The target was a RelE/ParE family toxin from a type II toxin-antitoxin system in an unclassified Rhizobium. The binding site combined a strand near its N-terminus with a neighbouring helical surface of mixed hydrophobic and charged side chains.

Target sequence: MKRIVLSADAAGYIEREKAYLMKANPRAAATTLRRLQAAFRMLAAHPNAGSPVLPLTGRRRFVEAPYVIDYRVEADAILISAIRHGRQQGTVLDFDEDDDFEVPGDS

The starting design, a 73-residue minibinder: SNILLAEPEGGNAVILFADAHTADEIRELIERVREVKREGRRVPNVYIDYTDEDLEDPEFRAALAELNRLVAQ

Predicted complex (target, then binder):
């Protein structure tokens, strides 16, 4: 399996996202940890599991909903360049109060 | 028990991700952190998935406190 290498941006994102979720919902923080760990393990074993972003650039993207992972493949490593929340919409975040918990039609 | 290692760029460092629910599983993490440190690398963070129920076990709390001290060094 290839090694997982994190850019400063990716490492910082994980730290901030976990800290945010620990305040809002500790169970969600644990789920995020497991999802990211599973995604990194998948990429380490299957470097081509994601999709190319631009041909010939070597940039790839793997989705572990709701997260999007941008990465590149090298001989002995997976370089994680960025992690972000997929398809974030500013107005959705303004109305993203408890819609995963209580209001299914208002997701 | 399931431990993943990740390496931040620009540092001689390793971050660990783990799902650990017993004192023995935390001790496994402690040993892994010690191995990384013996290799001359830093461990700036360990991300552990555990529950409030796990914290009811005094051995788990003691092991977690030891791990936190080791990572803080």
């Amino acid at each position: 399996m290839k090694r997982i290498v994190l850019s400063a941006d990716a490492a910082g994102y994980i730290e901030r996202e976990k800290a945010y979720l620990m305040k809002a919902n500790p169970r969600a923080a644990a789920t995020t940890l497991r999802r990211l760990q599973a995604a990194f393990r998948m990429l380490a074993a299957h470097p081509n599991a994601g999709s190319p972003v631009l041909p010939l650039t070597g940039r790839r993207r793997f989705v572990e909903a709701p997260y999007v992972i941008d990465y590149r493949v090298e001989a002995d490593a997976i370089l994680i360049s960025a992690i972000r929340h997929g398809r974030q919409q500013g107005t959705v975040l303004d109305f993203d109060e408890d819609d995963d918990f209580e209001v299914p039609g208002d997701s | 028990s399931n431990i993943l290692l990740a390496e931040p760029e620009g540092g001689n460092a390793v971050i660990l991700f783990a799902d650990a629910h017993t004192a023995d599983e935390i001790r496994e993490l402690i040993e892994r952190v010690r191995e990384v440190k013996r290799e001359g690398r830093r461990v700036p963070n360990v991300y552990i998935d555990y529950t409030d129920e796990d914290l009811e076990d005094p051995e788990f709390r003691a092991a977690l406190a030891e791990l936190n001290r080791l990572v803080a060094q």

At the start, the binder's first strand paired with the target strand along I4 to L6, while its second and third strands faced the target's helices. Every structure and effect described here came from computational prediction, and none was measured. Each candidate was made from the best design up to that point, which I call the baseline.

## Candidate 1: E7M and Y47V

Binder E7, in the first strand, formed a salt bridge with target R3, rested against V5 and made backbone hydrogen bonds with I4 and L6. Binder Y47, in the third strand, lay against target I14, K18 and L33. With E7M and Y47V, this binder was predicted to grip the target far worse, and no reliable bound arrangement emerged. Losing either the charge pair or the broad aromatic surface could have been responsible.

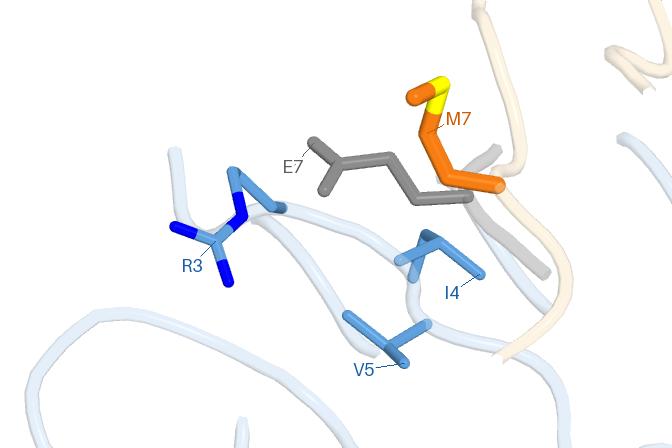
E7M, with the old side chain in gray, the new one in orange and target R3, I4 and V5 in blue. These views use one predicted model apiece and draw its polar contacts as dashes; the text counts only contacts that most of the models share.

## Candidate 2: F17V

Binder F17 projected from the second strand onto target I14, L33, Q37 and F40. F17V was a large loss for predicted binding, and the binder could not be placed with confidence. Valine is also hydrophobic and suits strands, but it was probably too short to cover the surface that the ring had reached.

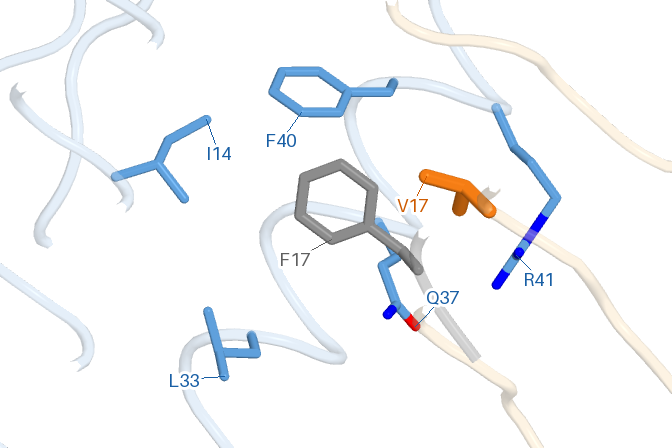
F17V beside target I14, L33, Q37, F40 and R41.

## Candidate 3: I48L

Binder I48, in the third strand, only grazed target L33. Modelled binding with I48L improved, and the replacement entered the baseline. L48 had no consistent contact with the target, but binder F17 gained a backbone hydrogen bond to target Q37. The benefit was likely indirect: moving the side chain's branch point may have adjusted how the binder's sheet sat against the helix.

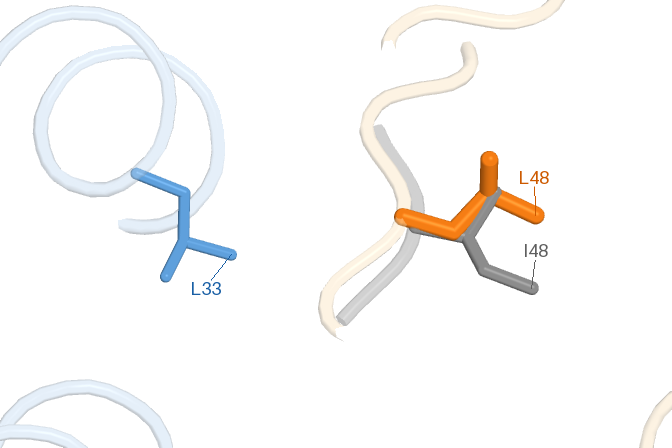
I48L beside target L33.

## Candidate 4: F17Y

This replacement added a hydroxyl to binder F17, which now lay against target I14, Q37 and F40 and had its backbone bond to Q37. In terms of predicted binding, F17Y made the binder far inferior to the baseline. There was no trustworthy bound structure to inspect. A plausible explanation is that the hydroxyl would have faced a largely nonpolar patch, giving up water without finding a hydrogen-bond partner.

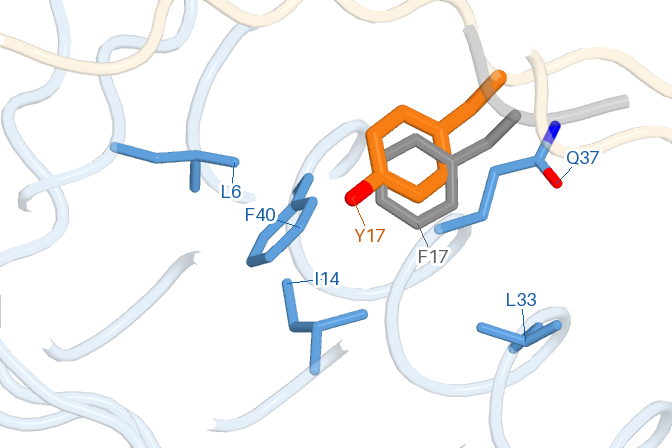
F17Y with target L6, I14, L33, Q37 and F40.

## Candidate 5: N2H and F17W

Binder N2, in the N-terminal loop, made a backbone hydrogen bond to target Q37. It became histidine, while binder F17, against target I14, Q37 and F40, became tryptophan. Once both were introduced, the design became a much weaker binder in the prediction.

H2 kept the backbone bond. W17 contacted target I14, L33, L36, Q37 and F40 but lacked F17's bond to Q37. Elsewhere, binder E9 picked up target V5, and binder N45 and Y47 gained hydrogen bonds to target E15. The bulkier ring may have disturbed the fit despite these added contacts, although its effect could not be separated from that of N2H.

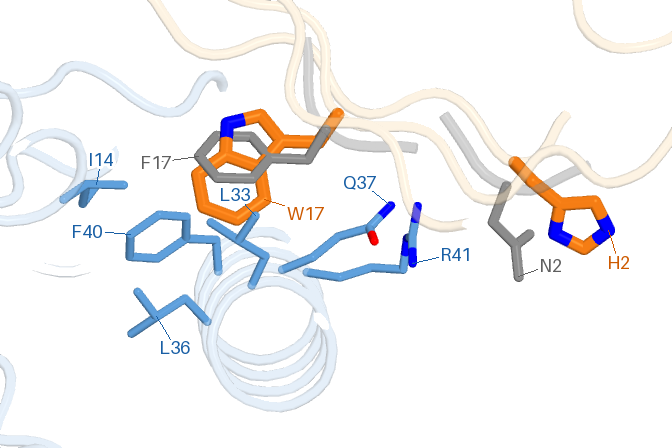
F17W and N2H with target I14, L33, L36, Q37, F40 and R41.

## Candidate 6: P8G

Binder P8, in the loop after the first strand, made only glancing contact with target L6. What the P8G variant did to computed binding, relative to the baseline, was reduce it. G8 brushed target V5 and L6, so the contacts explained little. Glycine's flexibility may have loosened the end of the paired strand.

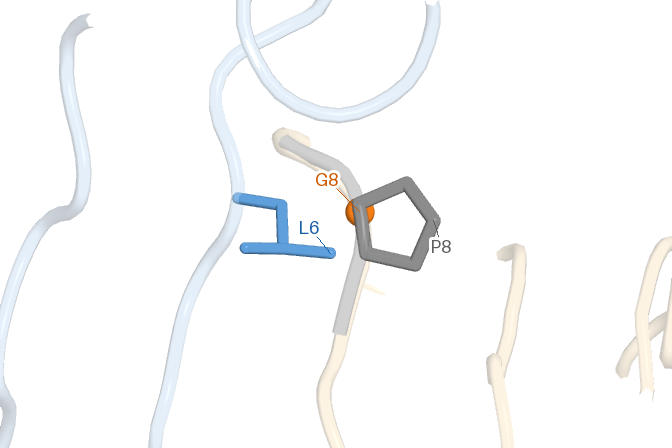
P8G near target L6.

## Candidate 7: E7G

This replacement removed the side chain of binder E7, which lay along target R3 in a salt bridge while its backbone paired with I4 and L6. With E7G, the binder was expected to grip the target far worse, and its position on the target became uncertain. Glycine can still make backbone hydrogen bonds, but it offers no charge and favours strands poorly, and both drawbacks may have mattered.

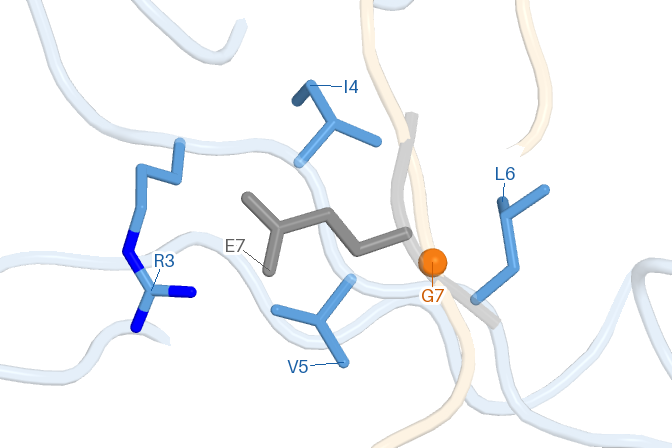
E7G alongside target R3, I4, V5 and L6.

## Candidate 8: L4M

Binder L4, in the first strand, nestled against target Q37, F40 and R41. L4M was a predicted loss for binding. M4 touched the same residues, but binder F17 lost its backbone bond to target Q37. The longer, more flexible methionine perhaps held this part of the interface less precisely than leucine had.

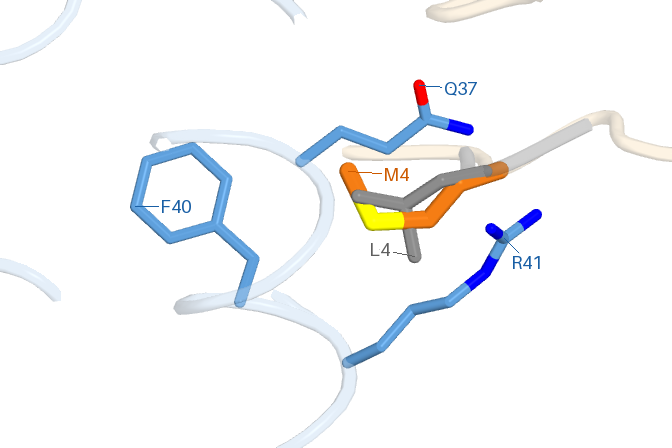
L4M with target Q37, F40 and R41.

## Candidate 9: E7R and F17Y

This candidate reversed the charge of binder E7, the salt-bridge partner of target R3, and put tyrosine in place of binder F17, which covered target I14, Q37 and F40. Predicted binding with the pair worsened sharply, leaving no dependable picture of the complex. F17Y had already done similar damage alone. Arginine beside target R3 looked unfavourable too, but this candidate could not establish its share.

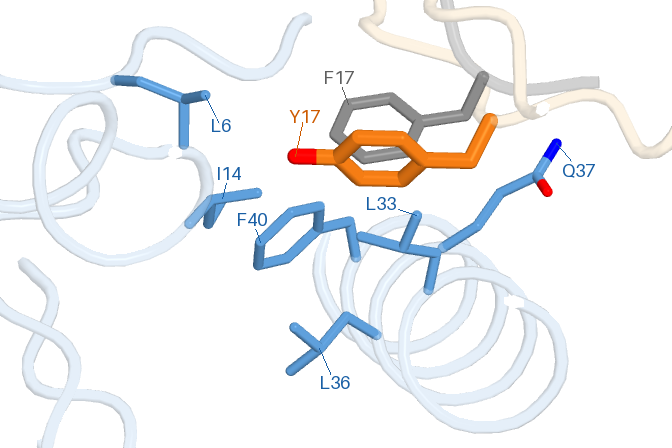
F17Y among target L6, I14, L33, L36, Q37 and F40.

## Candidate 10: D49S

Binder D49, in the loop after the third strand, touched target A30 and formed a salt bridge with R34. In terms of modelled binding, D49S made the binder superior to the baseline, and it was carried forward with I48L.

S49 rested against target A30 and R34. Binder D19 also came into contact with R34, and binder D52 formed a salt bridge with target R27. The small, neutral serine may have let the surrounding loops settle against the helix, outweighing the lost charge pair.

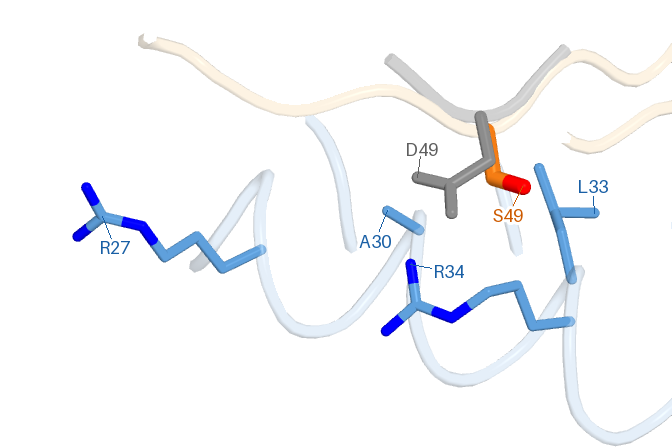
D49S beside target R27, A30, L33 and R34.

## Candidate 11: P8D and N45R

Binder P8 skimmed target L6 from its loop, and binder N45, in the third strand, had no lasting contact with the target. Once P8D and N45R were introduced, the design was predicted to be a tighter binder, and both joined the baseline.

D8 lightly touched target V5 and L6, and R45 just reached target E15. Binder F17 gained contact with target L6, while binder E9 lost its backbone bond with L6 and binder D52 lost its bridge to target R27. Attraction between R45 and E15, or better seating of F17, might have helped. The mixed contact changes did not settle the reason, and neither replacement was tested alone.

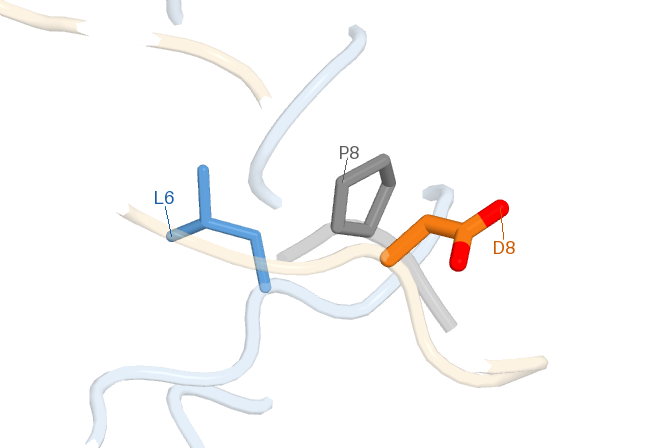
P8D near target L6.

## Candidate 12: F17V and S49T

Binder F17 now contacted target L6, I14, Q37 and F40, and binder S49 sat against target A30 and R34. What the variant with F17V and S49T did to predicted binding was reduce it greatly. No convincing placement of the binder was found. Losing the ring was probably enough, given the earlier F17V result, so this said little about threonine at position 49.

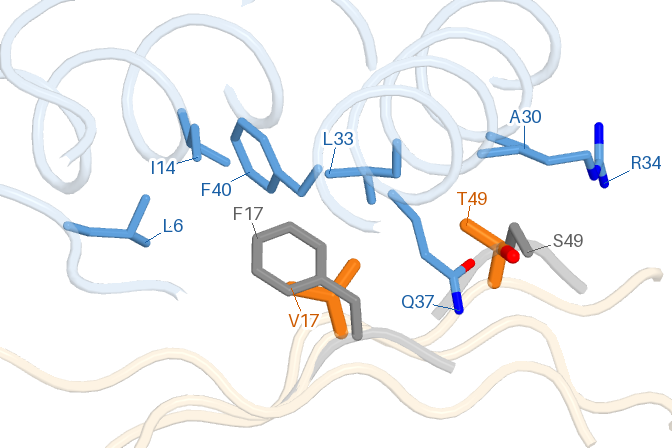
F17V and S49T with target L6, I14, A30, L33, R34, Q37 and F40.

## Candidate 13: E9N

Binder E9, in the loop following the first strand, leaned on target S7. With E9N, the modelled binder gripped the target far worse. N9 touched target V5 and restored the backbone bond with L6. However, binder Y47 lost a hydrogen bond to the backbone of target E15, and binder S49 lost contact with target R34. My inference is that the local gain came with a shift that weakened the helical side of the interface.

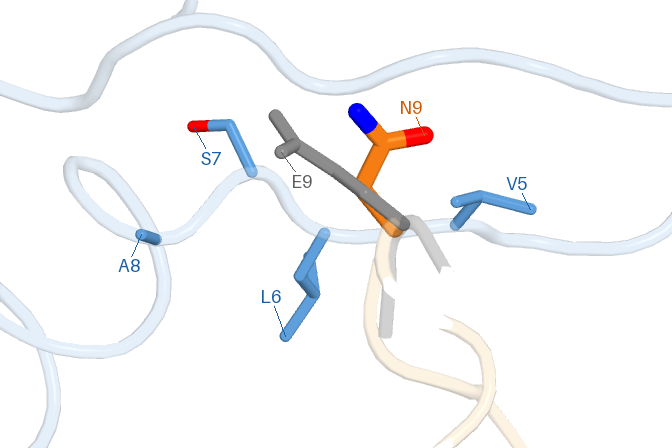
E9N alongside target V5, L6, S7 and A8.

## Candidate 14: F17V

Valine was tried alone on the updated baseline, where binder F17 met target L6, I14, Q37 and F40 and kept its backbone bond to Q37. F17V was a large computed loss for binding, again without a reliable complex. The replacements accepted along the way had apparently not reduced the binder's dependence on that ring.

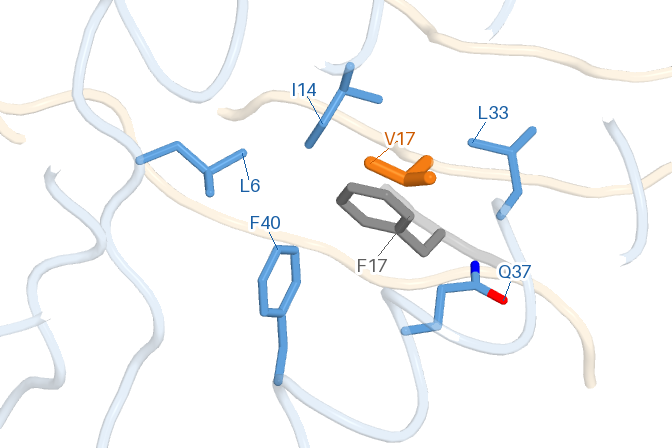
F17V among target L6, I14, L33, Q37 and F40.

## Candidate 15: I3M

Binder I3, in the first strand, engaged target R41 through a backbone hydrogen bond. Expected binding with I3M worsened greatly. M3 kept that bond and binder I15 gained contact with target I14, but binder E7 no longer lay against target R3. Binder F17 also lost its contact with target L6 and its backbone bond to Q37. Isoleucine's beta-branched shape favours strands, so it may have been supporting the geometry on which those contacts depended.

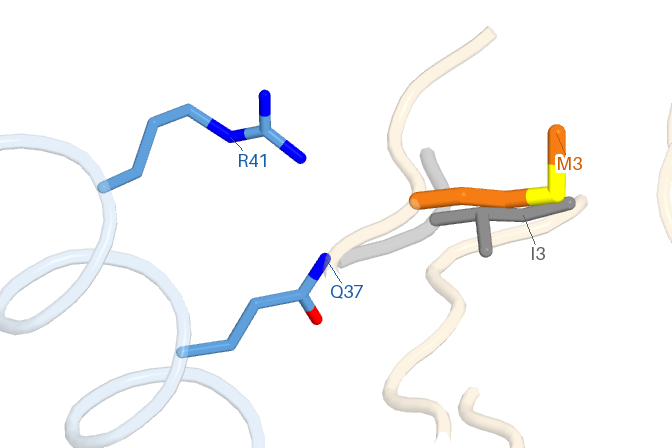
I3M beside target Q37 and R41.

## Candidate 16: E7R

Here the charge reversal came alone, at the binder glutamate that bridged to target R3 and paired its backbone with I4 and L6. In terms of predicted binding, E7R left the binder far inferior to the baseline.

R7 kept the backbone bonds but placed a positive charge close to target R3. Binder I15 gained contact with target I14, while binder E9 lost target S7 and binder F17 lost both target L6 and the backbone bond to Q37. Turning attraction into repulsion was the likely cause.

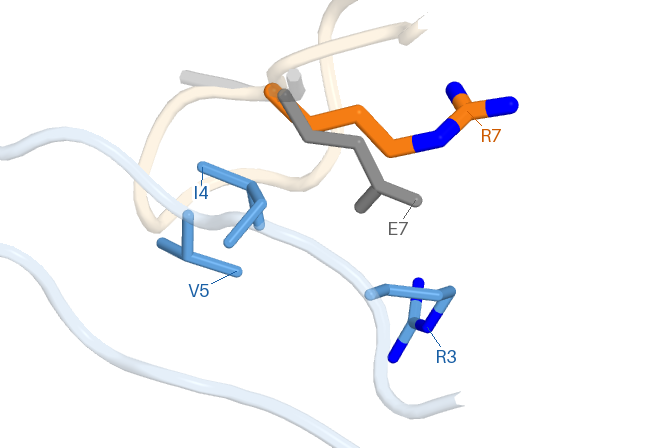
E7R alongside target R3, I4 and V5.

## What the predictions favoured

The best design was candidate 11, carrying P8D, N45R, I48L and D49S. It was predicted to bind far better than the starting design, and its interface was modelled with confidence.

Final sequence: SNILLAEDEGGNAVILFADAHTADEIRELIERVREVKREGRRVPRVYLSYTDEDLEDPEFRAALAELNRLVAQ

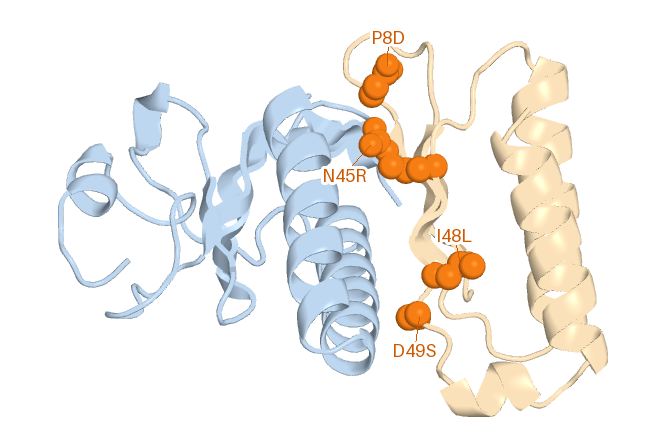
The whole final complex, with the target in pale blue, the binder in pale orange and side chains that differ from the start as orange spheres.

The predictions favoured a binder that paired with the target's N-terminal strand and covered the adjacent hydrophobic surface. Binder position 7 did best with glutamate, which combined backbone pairing with a negative charge opposite target R3. Position 17 did best with phenylalanine against target L6, I14, Q37 and F40. Around these, binder L4 covered target Q37 and F40, and binder A6 met target I4 and L6. Binder Y47 lay across target I14, K18 and L33 while hydrogen bonding to E15, although neither A6 nor Y47 was tested alone.

In the supporting binder positions, the predictions preferred isoleucine at 3, glutamate at 9, leucine at 48 and a small, neutral serine at 49, with D8 and R45 favoured as a pair. They argued against a positive charge at 7, glycine at 7 or 8, methionine at 3 or 4, asparagine at 9, and valine, tyrosine or possibly tryptophan at 17. The favoured replacements all lay around the edges of the interface and left E7 and F17 in place.